The target was RelE, the toxin of a bacterial addiction module: MAGDPTAWTVEWHTTASGQRPLRTFLEGLAGRNREEAIALIELVGRWGNQLRPPRSKPLGGRLFESRGHDVRIFYTFRPGRRIVLLDGLVKKRDQIPHDVLALVRRYQSEAEATSAR

The starting binder was an 82-residue miniprotein: MEILKELEEALDAGDLDKALKIAEEASKYLQEKEKENGGGGISYFDFIVLIIVEFLIEALKKKNKKEIKILATLFKKVLKKQ

Modelled complex:
Amino acid sequence: MAGDPTAWTVEWHTTASGQRPLRTFLEGLAGRNREEAIALIELVGRWGNQLRPPRSKPLGGRLFESRGHDVRIFYTFRPGRRIVLLDGLVKKRDQIPHDVLALVRRYQSEAEATSAR
Amino acid sequence: MEILKELEEALDAGDLDKALKIAEEASKYLQEKEKENGGGGISYFDFIVLIIVEFLIEALKKKNKKEIKILATLFKKVLKKQ
């Protein structure tokens, strides 16, 4: 596994202040929601860009949403088969709140700027 | 990886003190592996194992039997897929 050049690597998005939003999200979960979140991350890491609807929804601009029953995980791809996990949400309705999407877009931009350096 | 098999066996045996010791060793090993990659991530398998192991350590320290069982079940599922 570790020597497989086609395997995906996975990393947390880390903000400039050192925060890891998705890790904080997972720490705030328990029970079935945490189990579901971990399962979604595993699917994202295993399948990468081959994960298809309904398990993954493209949100445009290389932003993706992995979808469980109650949990959503937001992620993006970087060069070199890298997956950056941006944030998570326990969803109470079908639409992603506008402020959540805006925050996740900002995290995506931060991840892309760090990699360019 | 032998340390993950040892952890599975300790969890199956209900030997929670041993499971905690092994989980802490596994976490340290995987964190060192992540550090060696210069922050560029680790394989998805190592990443998910690290997550499960860290939450398992927390549950074992708190003696939270319900969470231990959930995490042990998830751990076994992940190992089986390999």

The site comprised target strand residues T9 to W12, R82 and L85, neighboring loops, and a helical surface including L26, I38 and I41, bordered by charged residues such as R23, R34, E42 and R46. Binder helix 3 laid F47, I48, I51, I52 and F55 across it, with helix 4 alongside. The backbones of binder I42 and Y44 hydrogen-bonded to those of target V10 and W8.

All structures and outcomes here were computed, and none was tested experimentally. Each step edited the template, meaning the best design so far, and was compared with it.

## Step 1: Y44H, E54N, L74F, Q82E

These four binder edits left predicted binding about the same, and the template stayed. H44 preserved the backbone bond to target W8 and the packing against G45 and R46. N54 lost the salt bridge to target R23, while F74 lay against target I38 and A39 instead of E35 and I38. The terminal E82 still only grazed the target. New salt bridges, from binder E34 and E58 to target R20 and R34 respectively, may have offset the loss.

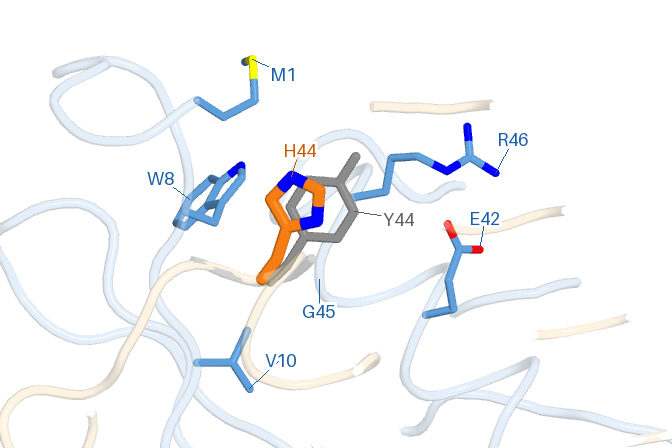
Y44H near target W8, G45 and R46, with the old side chain gray, the new one orange and target residues blue. In every panel, a dashed line is a polar contact in that particular model; the text goes by what most predictions agree on, which may be fewer bonds.

## Step 2: S43P

With S43P the modelled interface improved, and the variant became the template. Like serine, the proline only brushed target W8 and T9. Elsewhere, binder I70 gained contact with target G31, and binder I51 lost contact with target L26. These shifts offered no clear explanation. Proline restricts the backbone, so it may have steadied the loop between the two residues bonded to target V10 and W8.

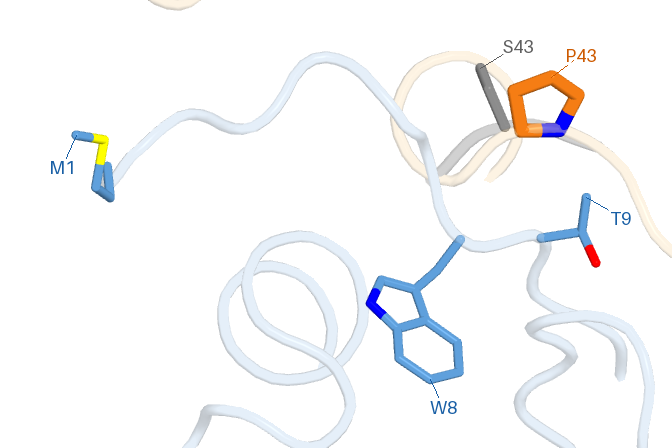
S43P beside target W8 and T9.

## Step 3: I42S, Y44H, F47W, F55N

The binder was predicted to bind far worse with these edits, which were dropped. No reliable bound arrangement emerged. F47 had nestled among target V10, E11, W12, I41 and L85, where tryptophan may have been too bulky. F55 had covered target L26, E27 and R34, a surface that a small, polar asparagine would cover poorly. Neither could be singled out, since both backbone-bonding positions also changed.

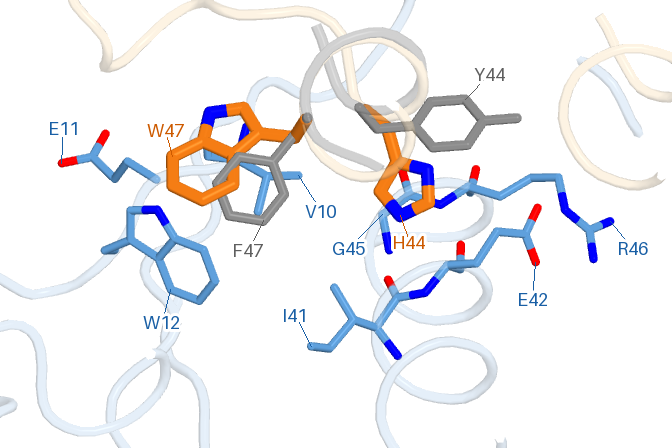
F47W and Y44H, laid onto the template's pose, near target V10, W12, I41 and R46.

## Step 4: G39H

G39H made no appreciable difference to the prediction and was not kept. The loop glycine had lacked any steady target contact. Histidine reached toward target E11 and R82, but apparently met them too lightly to matter.

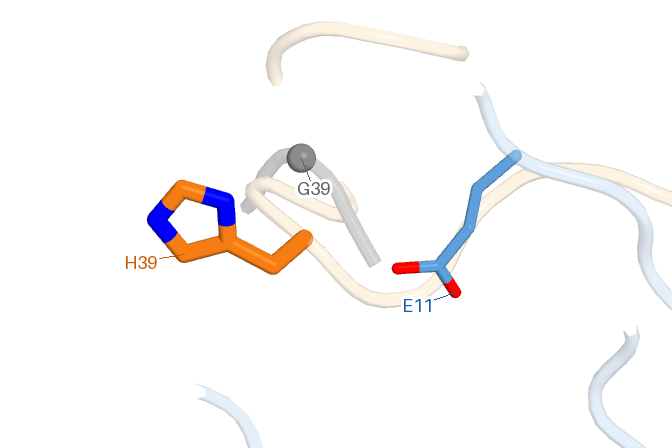
G39H near target E11.

## Step 5: K81E

The charge reversal K81E was computed to be neutral, so the template stood. On binder helix 4, lysine had formed a salt bridge with target E42 while lying near the like charge of R46. Glutamate bridged to R46 and lay near E42. Either charge thus met one attraction and one repulsion, which probably explained the tie.

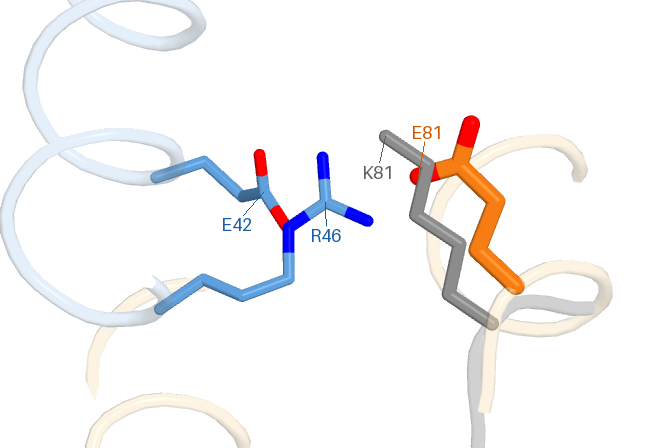
K81E beside target E42 and R46.

## Step 6: E54K

Predicted binding held level with E54K, and the glutamate was retained. The edit removed the salt bridge from helix 3 to target R23, and the lysine found no lasting partner. That bridge evidently contributed little, as is common for ion pairs exposed to water.

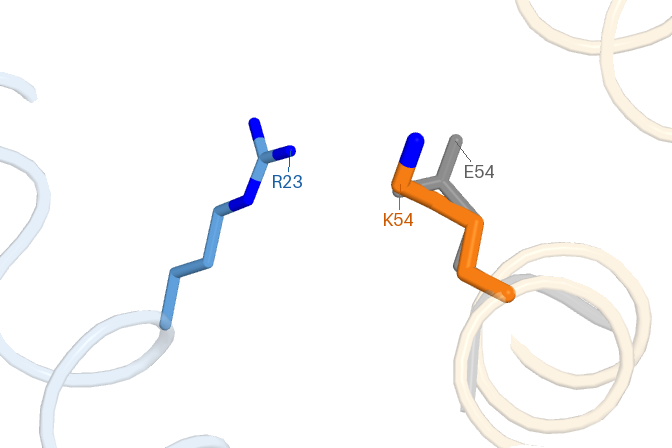
E54K near target R23.

## Step 7: F47Y, I51Q, E54T, L74F

This combination was computed to be strongly unfavorable and was discarded. The model could no longer place the binder with confidence. F47Y added a hydroxyl within a largely hydrophobic pocket, and I51Q put an amide where isoleucine had met target W12, I38 and I41. Burying polar groups without partners is costly, making these the likelier causes, especially as L74F and loss of the E54 bridge had been tolerated earlier.

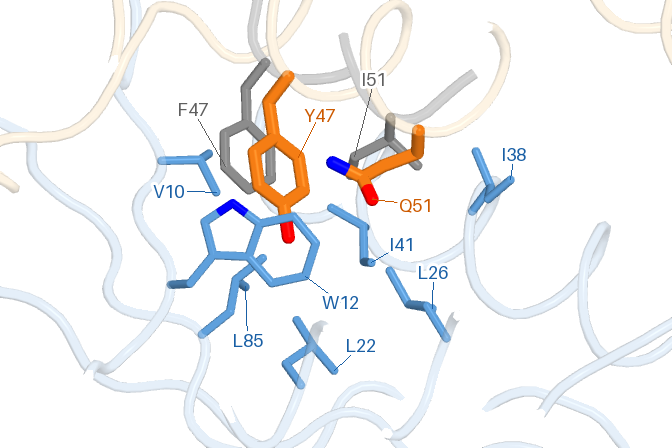
F47Y and I51Q among target V10, W12, I38, I41 and L85.

## Step 8: G39H, I42L, Y44S, K65E

The design was predicted to bind better with these edits, and all four entered the template. H39 now hydrogen-bonded to target E11 and rested against R82. L42 kept the backbone bond to target V10. S44 gave up tyrosine's packing on target R46 but kept the bond to W8 and added one to the backbone of G45, which a short hydroxyl side chain can approach closely. E65, like the lysine before it, stayed clear of the target.

The new hydrogen bonds were a plausible source of the gain, but no edit could claim it individually, and G39H alone had been neutral.

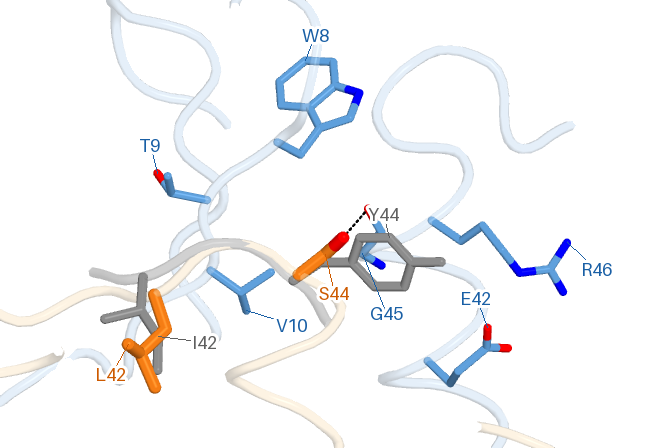
Y44S and I42L near target W8, V10, G45 and R46.

## Step 9: I48A, I52V, E58D, K81N

The modelled interface deteriorated under these edits, and none was adopted. I48 had spanned target I38, I41 and E42, whereas alanine reached only E42. V52 still touched target I38, D58 lost a glancing contact with target R34, and N81 lay against target E42 without a salt bridge. Lost hydrophobic packing at binder position 48 seemed the likeliest cause, though it was not tested separately.

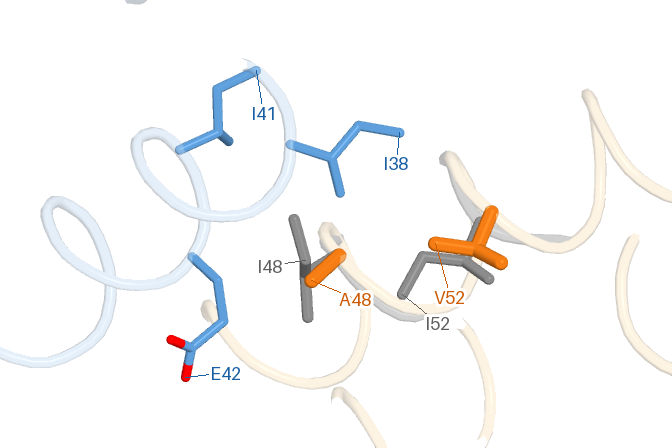
I48A and I52V facing target I38, I41 and E42.

## Step 10: G40H, S44Y, F47I, I51W

Together these edits were computed to be highly unfavorable, leaving the template in place. No dependable complex was found. F47I removed the aromatic ring from its pocket, while I51W placed a much larger side chain next to target W12, so the helix may no longer have fitted. S44Y also removed the serine that had bonded to target G45, and G40H replaced a flexible loop glycine near target E11.

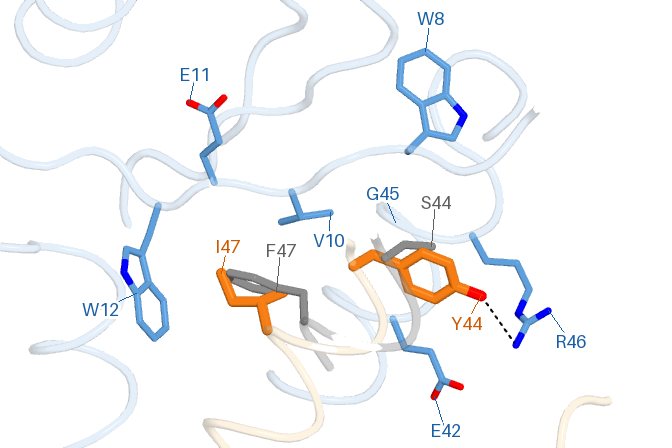
S44Y and F47I near target V10, W12, G45 and R46.

## Step 11: T73K

The modelled interface was indifferent to T73K, which was set aside. Neither threonine nor lysine at this helix 4 position engaged the target steadily, so the added charge presumably had nothing to act on.

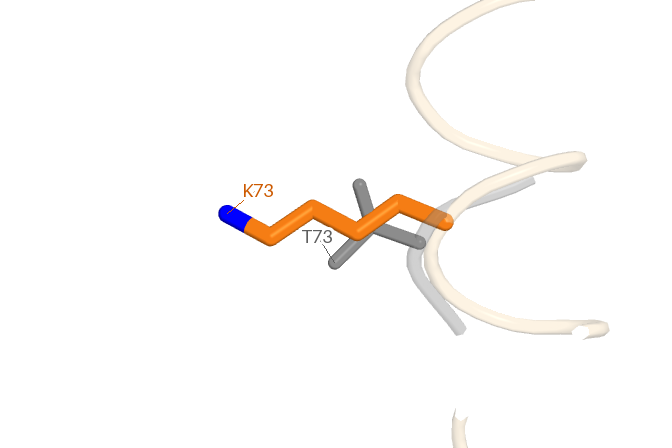
T73K, with no target residue close enough to be drawn.

## Step 12: I51T

I51T was predicted to bind about as well as the template, which remained. Threonine kept the contact with target W12 but lost those with I38 and I41. Being small and branched like isoleucine, it may have fitted where the longer glutamine and bulky tryptophan would not, although those had appeared only alongside other edits.

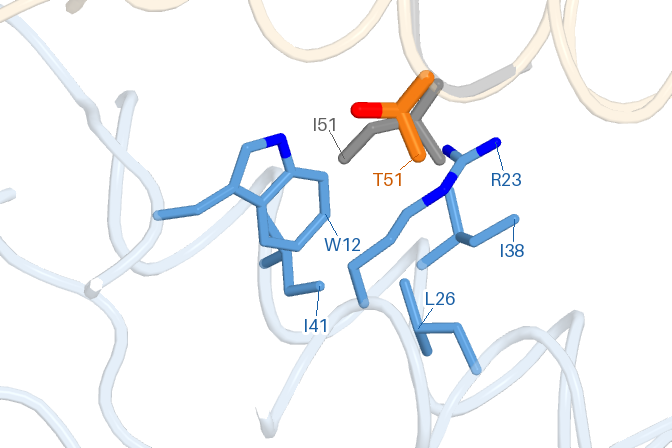
I51T near target W12, I38 and I41.

## Step 13: L42P

With L42P the modelled interface deteriorated sharply, and leucine was kept. The binder had no credible pose. Both isoleucine and leucine had supported the backbone bond to target V10. Proline lacks an amide hydrogen and constrains the chain, so it probably prevented that pairing.

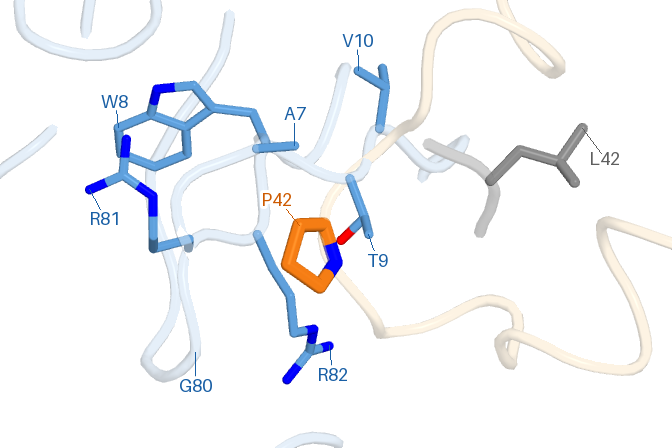
L42P, laid onto the template's pose, beside target T9, V10 and R82.

## Step 14: P43F, F47Y, E54Q, E67N

Much worse binding was predicted for this set, and it was not carried forward. The binder's placement became uncertain. P43F removed the loop proline, and F47Y again brought a hydroxyl to the pocket. E54Q and E67N removed the charges that had paired with target R23 and R34, and E67 had also bonded to the backbone of target G31. The recurrence of F47Y in a large loss cast suspicion on it without isolating it.

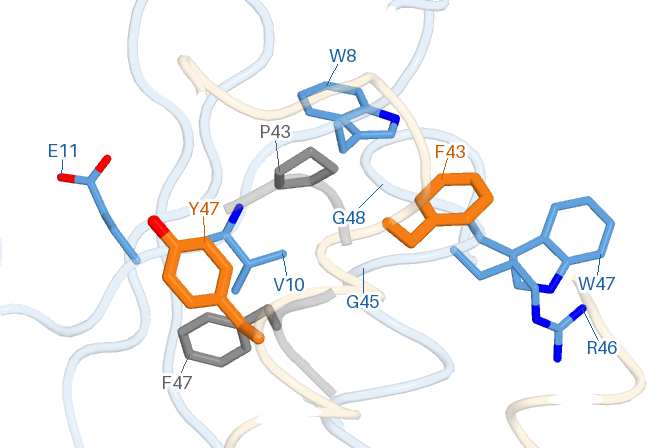
F47Y and P43F, laid onto the template's pose, near target W8, V10 and E11.

## Step 15: E58P

E58P was computed to be very unfavorable and was rejected. No convincing binding mode remained, although the glutamate had only skimmed target R34. So slight a contact could hardly explain the loss. More likely, proline distorted helix 3, which carried the main hydrophobic side chains of the interface.

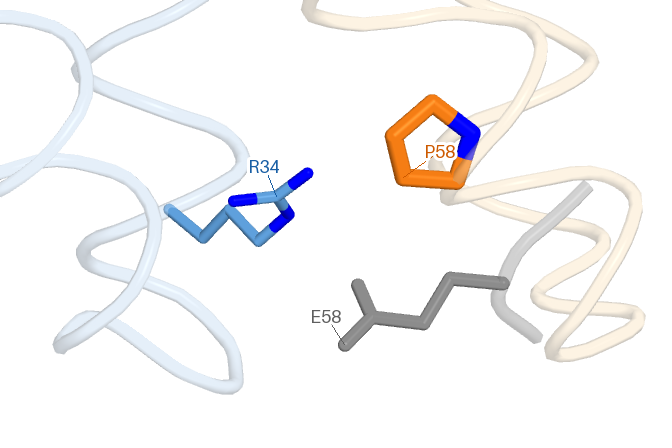
E58P near target R34.

## Step 16: E2K, H39K, I51T, F55L

These edits produced no clear change in predicted binding, and the template was retained. K2 was away from the interface. K39 lost the hydrogen bond to target E11 and brought a like charge near R82, suggesting that histidine was not essential. T51 again touched only target W12. L55 kept target L26 and R34 and exchanged E27 for I38, while binder E67 gained contact with target A30. These additions may have balanced the losses.

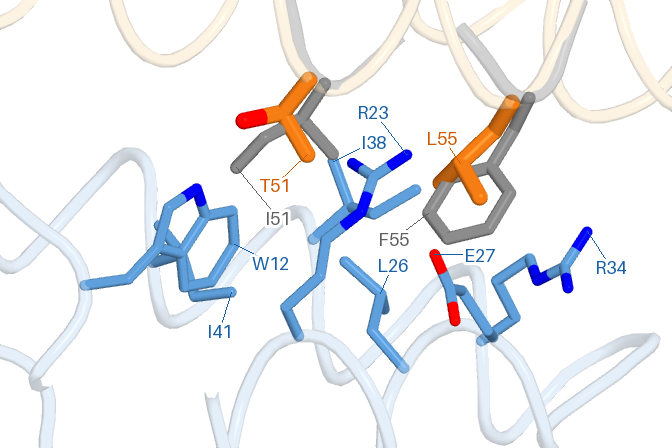
F55L and I51T near target W12, L26, R34 and I38.

## What the predictions favor

The best design came from step 8 and carried G39H, I42L, S43P, Y44S and K65E. It was predicted to bind better than the starting design, with a confidently modelled interface.

Its sequence was: MEILKELEEALDAGDLDKALKIAEEASKYLQEKEKENGHGGLPSFDFIVLIIVEFLIEALKKKNEKEIKILATLFKKVLKKQ

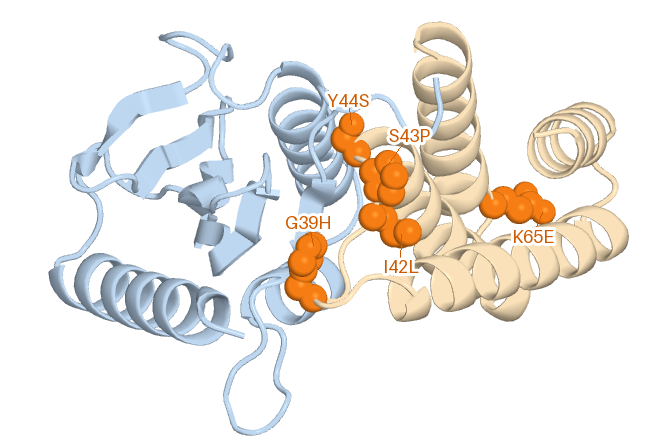
The final complex, with the target pale blue, the binder pale orange and side chains that differ from the start as orange spheres.

The predictions favored a binder that paired its backbone with target V10 and W8 through positions 42 and 44. Isoleucine or leucine served at 42 and proline helped at 43. Serine at 44 and histidine at 39 added hydrogen bonds, though their individual value remained unproven.

They also favored a hydrophobic face on an intact helix 3, with phenylalanine at 47 against target V10, W12, I41 and L85, and isoleucine at 48 against target I38 and I41. Every replacement at these positions accompanied a loss, always among other edits. Binder position 51 accepted isoleucine or threonine, and 55 phenylalanine or leucine, while the charges at 54 and 81 could be reversed with little effect. The clearest things to avoid were prolines at 42 and 58, followed, less certainly, by bulky or long polar replacements in the helix 3 face.